The target is the ribonuclease P protein component from Bacillota.

Target sequence: MKLYHSICENRDFRRLYTRGKSVVGRTLVTYAGRNREGCVRIGITTGKKVGNAVLRNRSRRIIREAFRTLAPRIKKGTDLIFVARTKTAYIKSTELLPEMEKQLRKIGVINFEKEG

Starting minibinder sequence: MSEAARRKQLTTAILRMLEHLGASKKTVEKVKRYVRRASVRQIRALLDALLDLHFKQQKEDEKGENQ

The two are predicted to dock like this:
């Protein structure tokens, strides 16, 4: 079973942009909401201000790599949209990871790491 | 939900999407003028059209990445 799936439908993106909780940062914007699928789903938005197709693809890869680290800790039934910013393609996923985790903690959709 | 509240939610989503997609200031102002006069149905249709363009762009980007 996959840790997360892609959001592919207009209605799901529409719902998150209209009613989702959001956090804005320098290298990432996150929208979050609940779903009824019982799983974790993510979408990624990259636009023209991110750059050309190469930079848009790089931004998506960096976001996916950072999220893969956090995915086991995301509460089930969560939908997320990550939005790349101008600088996202120019940092490493390891640099994006702490920002992404901070945003997800602020939204309240991530479990604390298990210690012990 | 009232029609006014629904209009406000859809308008917010359009403006957020335009910002995230990198629309020019000229395009944003044109859309704002349109939305002021448009019905709720027309505003939702515009948002759906923007989402269709986004998914189409993403599919094209991914084709180039995979060869």

All structures and outcomes here are computational: a prediction, not an assay, decides each comparison.

## Variant 1: A13S

Binder Ala13, in helix 1, rests against target Tyr17 and Thr18. Relative to the starting design, A13S is predicted to be beneficial for binding, and it becomes the working design.

Ser13 only grazes those residues, but the binder shifts: its Arg16 hydrogen-bonds to target Ser22, and its Glu19 forms a salt bridge with target Arg85. The gain may come from this repositioning more than from the new hydroxyl's own contacts.

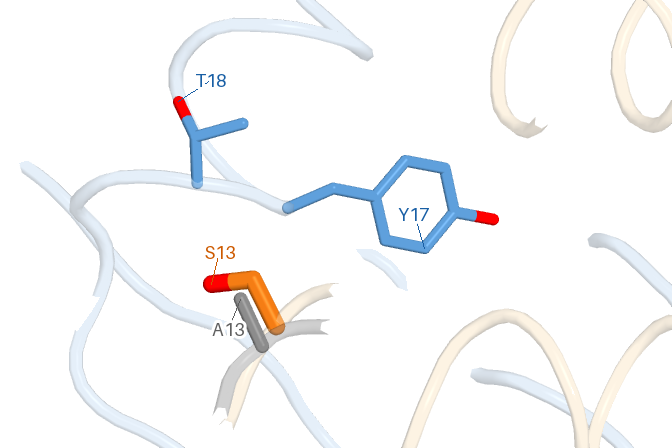
A13S beside target Tyr17 and Thr18 (blue), with the old side chain gray, the new one orange and the old binder laid onto the new pose. Dashes in these pictures mark polar contacts in a single prediction; the discussion ignores those that don't recur across predictions.

## Variant 2: H20W, L47Q, F55N

Binder His20, in helix 1, contacts target Val29 and Val83 and hydrogen-bonds to Tyr31. In helix 3, Leu47 meets target Thr18, and Phe55 covers target Asn10, Phe13, Arg14 and Tyr17. Assessed against the target, the variant shows a large loss in predicted affinity and is dropped.

Trp20 lacks the bond to target Tyr31, while Gln47 and Asn55 trade packing for hydrogen bonds, probably a poor exchange for buried nonpolar surface.

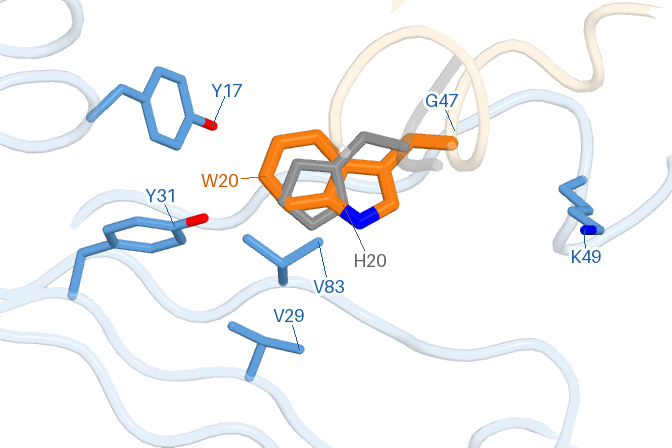
H20W among target Tyr17, Val29, Tyr31 and Val83.

## Variant 3: K59A

Binder Lys59, in helix 3, only brushes target Asn10. The K59A variant and the working design are predicted to bind about equally, so lysine stays.

Ala59 makes no lasting contact, suggesting that this position contributes little.

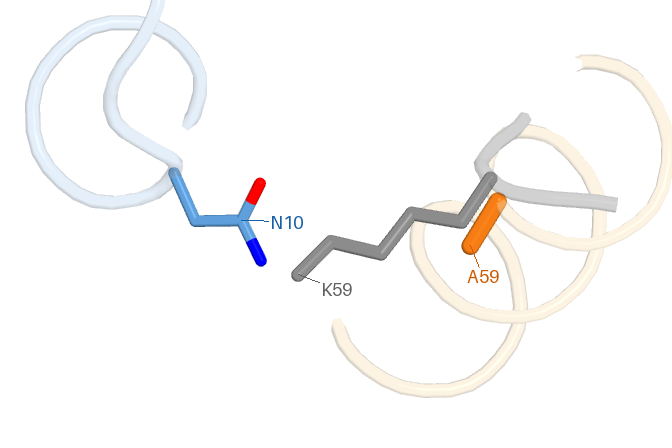
K59A near target Asn10.

## Variant 4: L51Q, K59N, E65Q

Along binder helix 3, Leu51 lies against target Arg14 and Tyr17, Lys59 grazes target Asn10, and Glu65 pairs with target Arg60. These mutations are predicted to be strongly detrimental to binding and are not kept.

Gln51 leaves target Tyr17 and hydrogen-bonds to Thr18, while Gln65 loses the salt bridge. Since position 59 tolerates alanine, these two changes are the likelier causes.

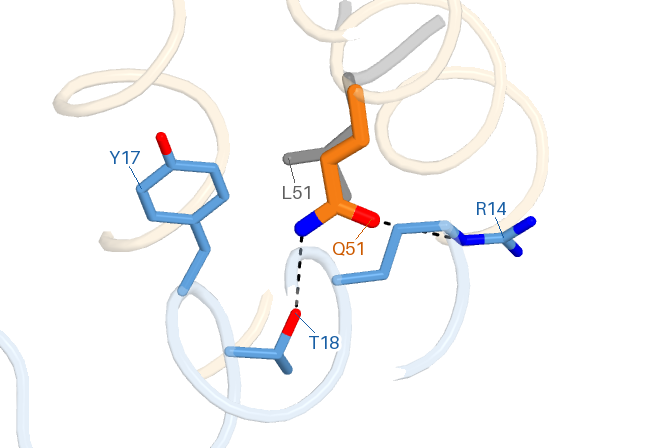
L51Q with target Arg14, Tyr17 and Thr18.

## Variant 5: M17Q, L21E, D61S

In binder helix 1, Met17 contacts target Tyr17 and Leu21 skims target Lys48. Asp61, in helix 3, bonds to target Thr46, Arg56 and Arg60. The computed result is a large loss in affinity, and the working design stands.

No reliable binding arrangement emerges. Making two hydrophobic side chains polar while removing a charge partner for the arginines plausibly weakens both helices' hold.

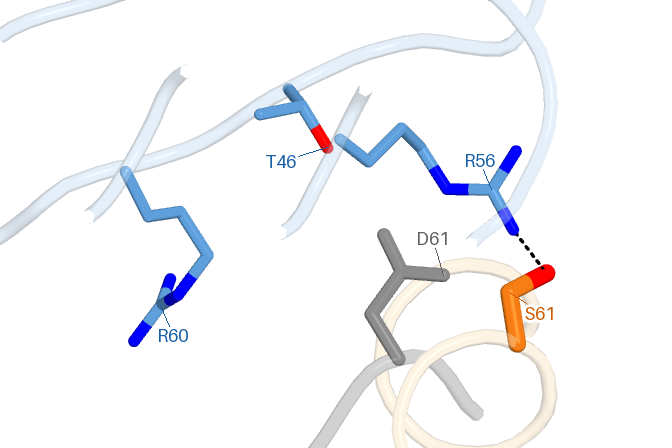
D61S with target Thr46, Arg56 and Arg60.

## Variant 6: R16N, H20W, H54F

In binder helix 1, Arg16 and His20 hydrogen-bond to target Ser22 and Tyr31, respectively. His54, in helix 3, bonds to and leans on target Tyr17. Versus the working design, the variant is predicted to bind more weakly, and it is set aside.

Asn16 bonds to target Tyr31, which Trp20 does not, and Phe54 reaches target Thr45. Binder Gln58 meanwhile loses target Thr45 and Thr46. No single mutation can be blamed from this comparison.

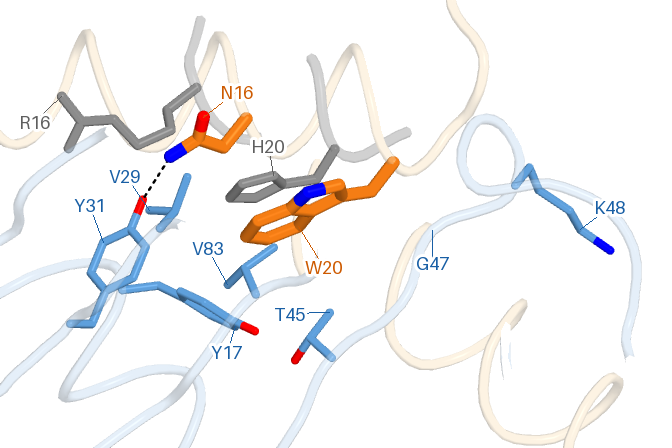
H20W and R16N with target Tyr17, Val29, Tyr31 and Val83.

## Variant 7: A23S, L47M, H54D

Binder Ala23, in a loop, lightly touches target Lys49, while Leu47 and His54 of helix 3 contact target Thr18 and Tyr17. The combination is expected to be highly detrimental to binding and is discarded.

The binder cannot be placed with confidence. One possible cost is burying the charge of Asp54 beside the target's aromatic ring.

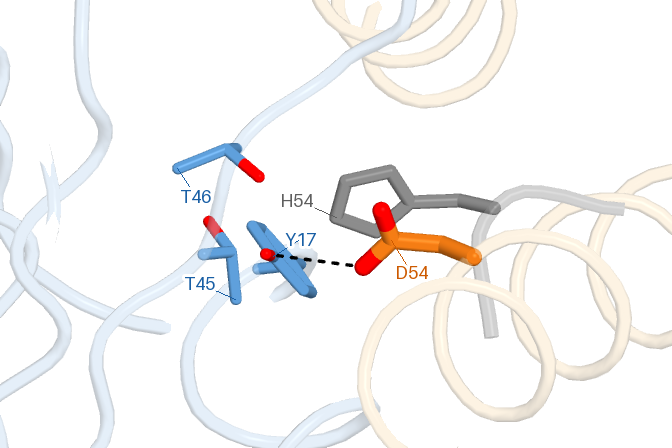
H54D with target Tyr17, Thr45 and Thr46.

## Variant 8: R16Y, L51F

Binder Arg16, in helix 1, contacts target Ser22 and Tyr31, and Leu51, in helix 3, meets target Arg14 and Tyr17. Predicted affinity falls sharply, so neither mutation is retained.

The modelled complex is too uncertain to show new contacts, but rigid aromatic rings may crowd either site.

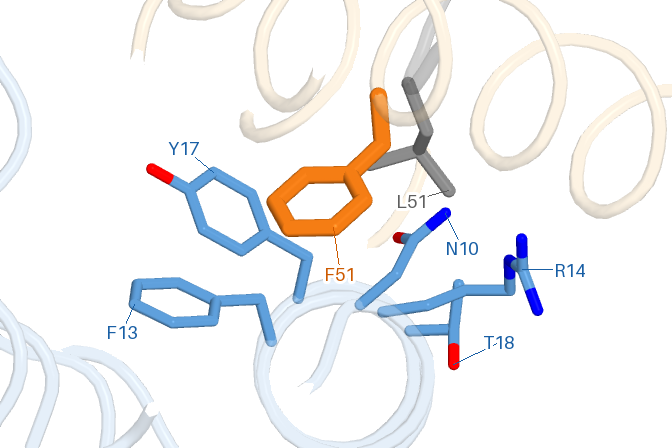
L51F among target Phe13, Arg14, Tyr17 and Thr18.

## Variant 9: H20W, D48I, Q58A

Binder His20, in helix 1, contacts target Val29, Tyr31, Val83 and the Lys48 backbone. In helix 3, Asp48 pairs with target Arg14, and Gln58 engages target Thr45 and the Thr46 backbone. The variant is predicted to bind far more weakly than the working design, which remains.

The binder shifts, with Trp20 keeping only target Val83, Ile48 meeting target Thr18, and Ala58 disengaged. Losing several polar anchors together probably explains the decline.

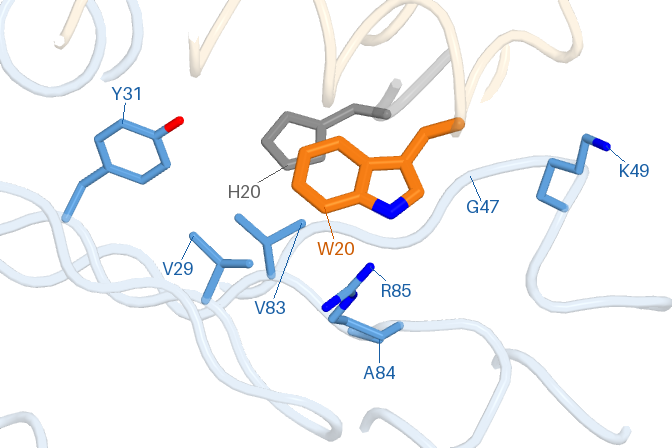
H20W with target Val29, Tyr31, Val83 and Arg85.

## Variant 10: E19R, L51P

Binder Glu19, in helix 1, forms a salt bridge with target Arg85, and Leu51, in helix 3, rests on target Arg14 and Tyr17. The pair is predicted to be very detrimental to binding and is rejected.

No dependable pose results. Arg19 could repel target Arg85, and proline, lacking a backbone amide hydrogen, could disrupt helix 3.

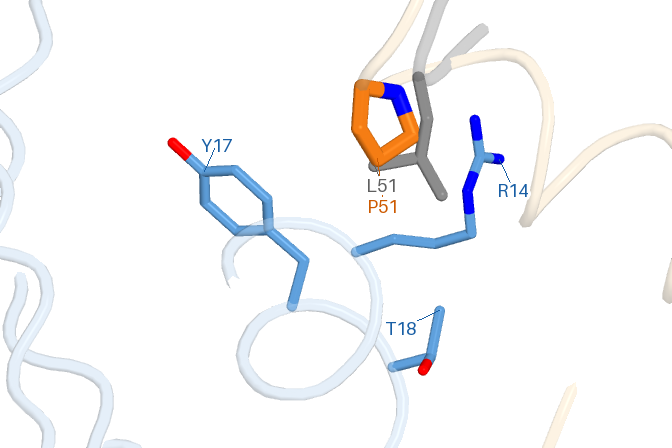
L51P laid onto the earlier design's pose, with target Arg14, Tyr17 and Thr18.

## Variant 11: G22D, L51I, H54F

Binder Gly22, in the loop after helix 1, grazes target Lys48 and Lys49. In helix 3, Leu51 contacts target Arg14 and Tyr17, and His54 hydrogen-bonds to that tyrosine. Assessed against the target, the variant shows a large gain in predicted affinity and becomes the working design.

Asp22 settles against both lysines, Ile51 preserves leucine's contacts, and Phe54 spans target Tyr17, Thr45, Thr46 and Gly47. Complementary charge and broader packing may both help. H54F also appears in the unfavorable variant 6, so the credit belongs to the combination.

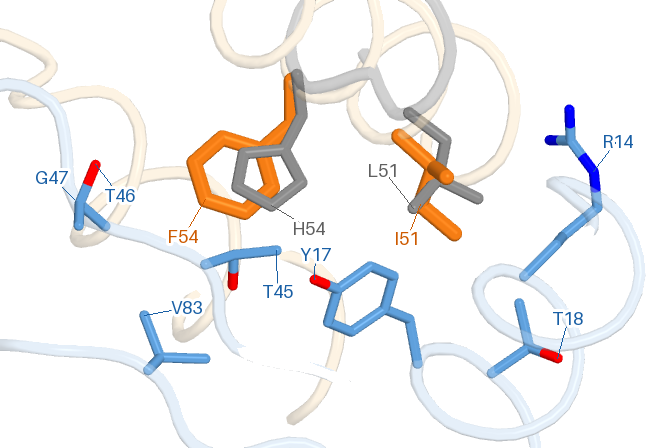
H54F and L51I with target Arg14, Tyr17, Thr45, Thr46 and Gly47.

## Variant 12: E19D, L21G, Q57P

Binder Glu19, in helix 1, pairs with target Arg85. Nearby Leu21 brushes target Lys48, which Gln57 of helix 3 contacts more closely. Compared with the working design, modelled binding is far weaker, and the variant is dropped.

The pose changes: Asp19 has a backbone hydrogen bond with target Arg85 instead of a salt bridge, and Pro57 meets target Phe13. Glycine and proline both tend to destabilize helices, making them plausible causes.

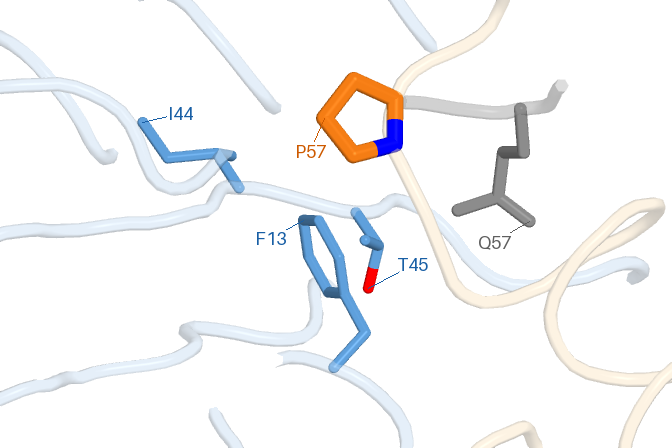
Q57P with target Phe13, Ile44 and Thr45, the old binder laid onto the new pose.

## Variant 13: E19R, R44E, Q67N

Binder Glu19, in helix 1, pairs with target Arg85. Arg44, in helix 3, touches target Thr18 near the like charge of target Arg19, and terminal Gln67 has no stable partner. These mutations are predicted to harm binding greatly and are not adopted.

The binder's placement becomes uncertain. Any relief of repulsion at position 44 may be outweighed by a positive charge facing target Arg85.

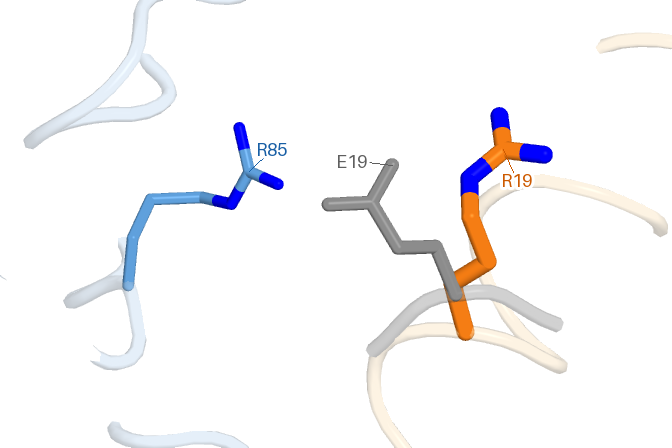
E19R with target Arg85.

## Variant 14: R16Y, E19K, D61E

In binder helix 1, Arg16 contacts target Ser22, Val24 and Tyr31, and Glu19 pairs with target Arg85. Asp61, in helix 3, pairs with target Arg56. The result is a large loss in computed affinity, leaving the working design unchanged.

No trustworthy pose is found. Tyrosine at 16 and a positive charge at 19 both accompany earlier losses, though neither is tested alone.

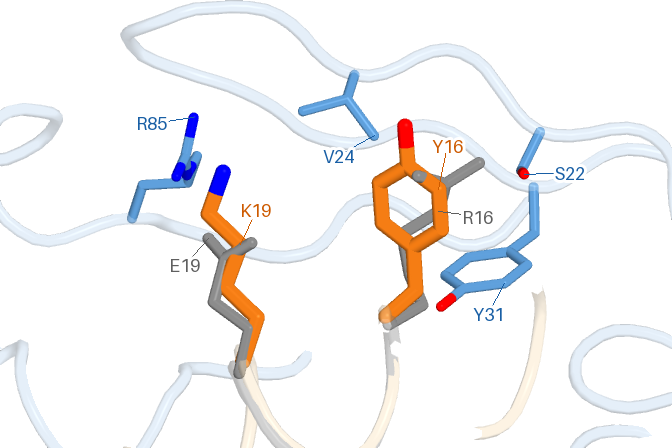
R16Y and E19K laid onto the earlier design's pose, with target Ser22, Val24, Tyr31 and Arg85.

## Variant 15: R16N, E19D

In binder helix 1, Arg16 hydrogen-bonds to target Ser22 and lies across Val24 and Tyr31, while binder Glu19 pairs with target Arg85. The variant is predicted to bind more tightly than the working design and replaces it.

Asn16 keeps the hydrogen bond and Asp19 the salt bridge, although some packing is lost. The contacts alone do not explain the gain; shorter side chains may sacrifice less flexibility in making the same bonds.

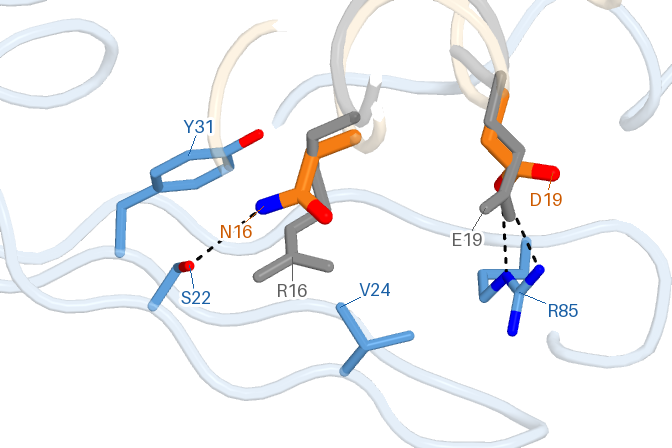
R16N and E19D with target Ser22, Val24, Tyr31 and Arg85.

## Variant 16: D22E, D48P, D61Y

Binder Asp22, in the loop, forms a salt bridge with target Lys49, as Asp48 and Asp61 of helix 3 do with target Arg14 and Arg56. The mutations are expected to be severely detrimental to binding and are discarded.

The complex cannot be modelled confidently. Pro48 and Tyr61 each remove a charge, and proline may also distort the helix.

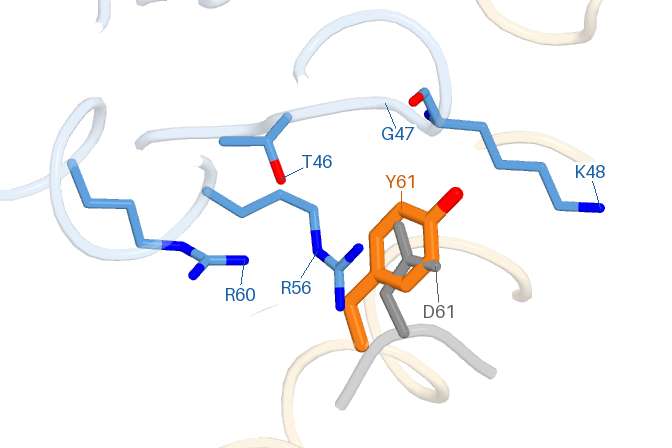
D61Y with target Thr46, Lys48, Arg56 and Arg60.

## Variant 17: Q57A, E65R

In binder helix 3, Gln57 bonds to the target Thr46 backbone and touches target Lys48, while Glu65 pairs with target Arg56 and Arg60. The variant shows a loss in predicted affinity and is not kept.

Ala57 loses contact, and Arg65 sits near the like charge of target Arg60. A new salt bridge between binder Asp19 and target Lys49 apparently does not compensate.

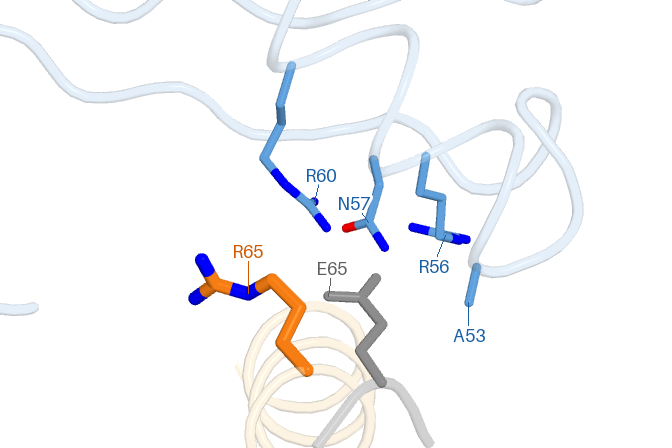
E65R with target Ala53, Arg56, Asn57 and Arg60.

## What the predictions favor

The best design is variant 15, which carries A13S, R16N, E19D, G22D, L51I and H54F. It has a confidently modelled interface and is predicted to bind far better than the starting design.

Final sequence: MSEAARRKQLTTSILNMLDHLDASKKTVEKVKRYVRRASVRQIRALLDALIDLFFKQQKEDEKGENQ

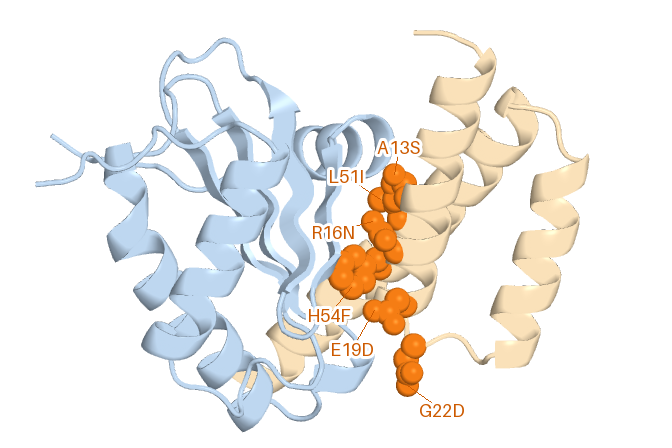
The final complex, with the target pale blue, the binder pale orange and side chains that differ from the start as orange spheres.

The predictions favor a hydrophobic center on binder helix 3. Leu47, Ile51, Phe54 and Phe55 together cover target Phe13, Arg14, Tyr17 and Thr18, with Phe54 extending to target Thr45. Around this center, they favor acidic side chains facing the target's positive charges: Asp19 for target Arg85, Asp22 for Lys49, Asp48 and Asp52 for Arg14, Asp61 for Arg56, and Glu65 for Arg56 and Arg60.

Polar binder residues complete the interface. Ser13 bonds to the target Tyr17 backbone, Asn16 to target Ser22, His20 to target Tyr31, and Gln57 and Gln58 to the target Thr46 backbone.

In the binder, the predictions disfavor positive charge at 19 or 65, larger aromatic rings at 16, 20 or 51, polar replacements in the hydrophobic center, and proline within helix 3. These trends come from combined mutations, so each individual contribution remains an inference.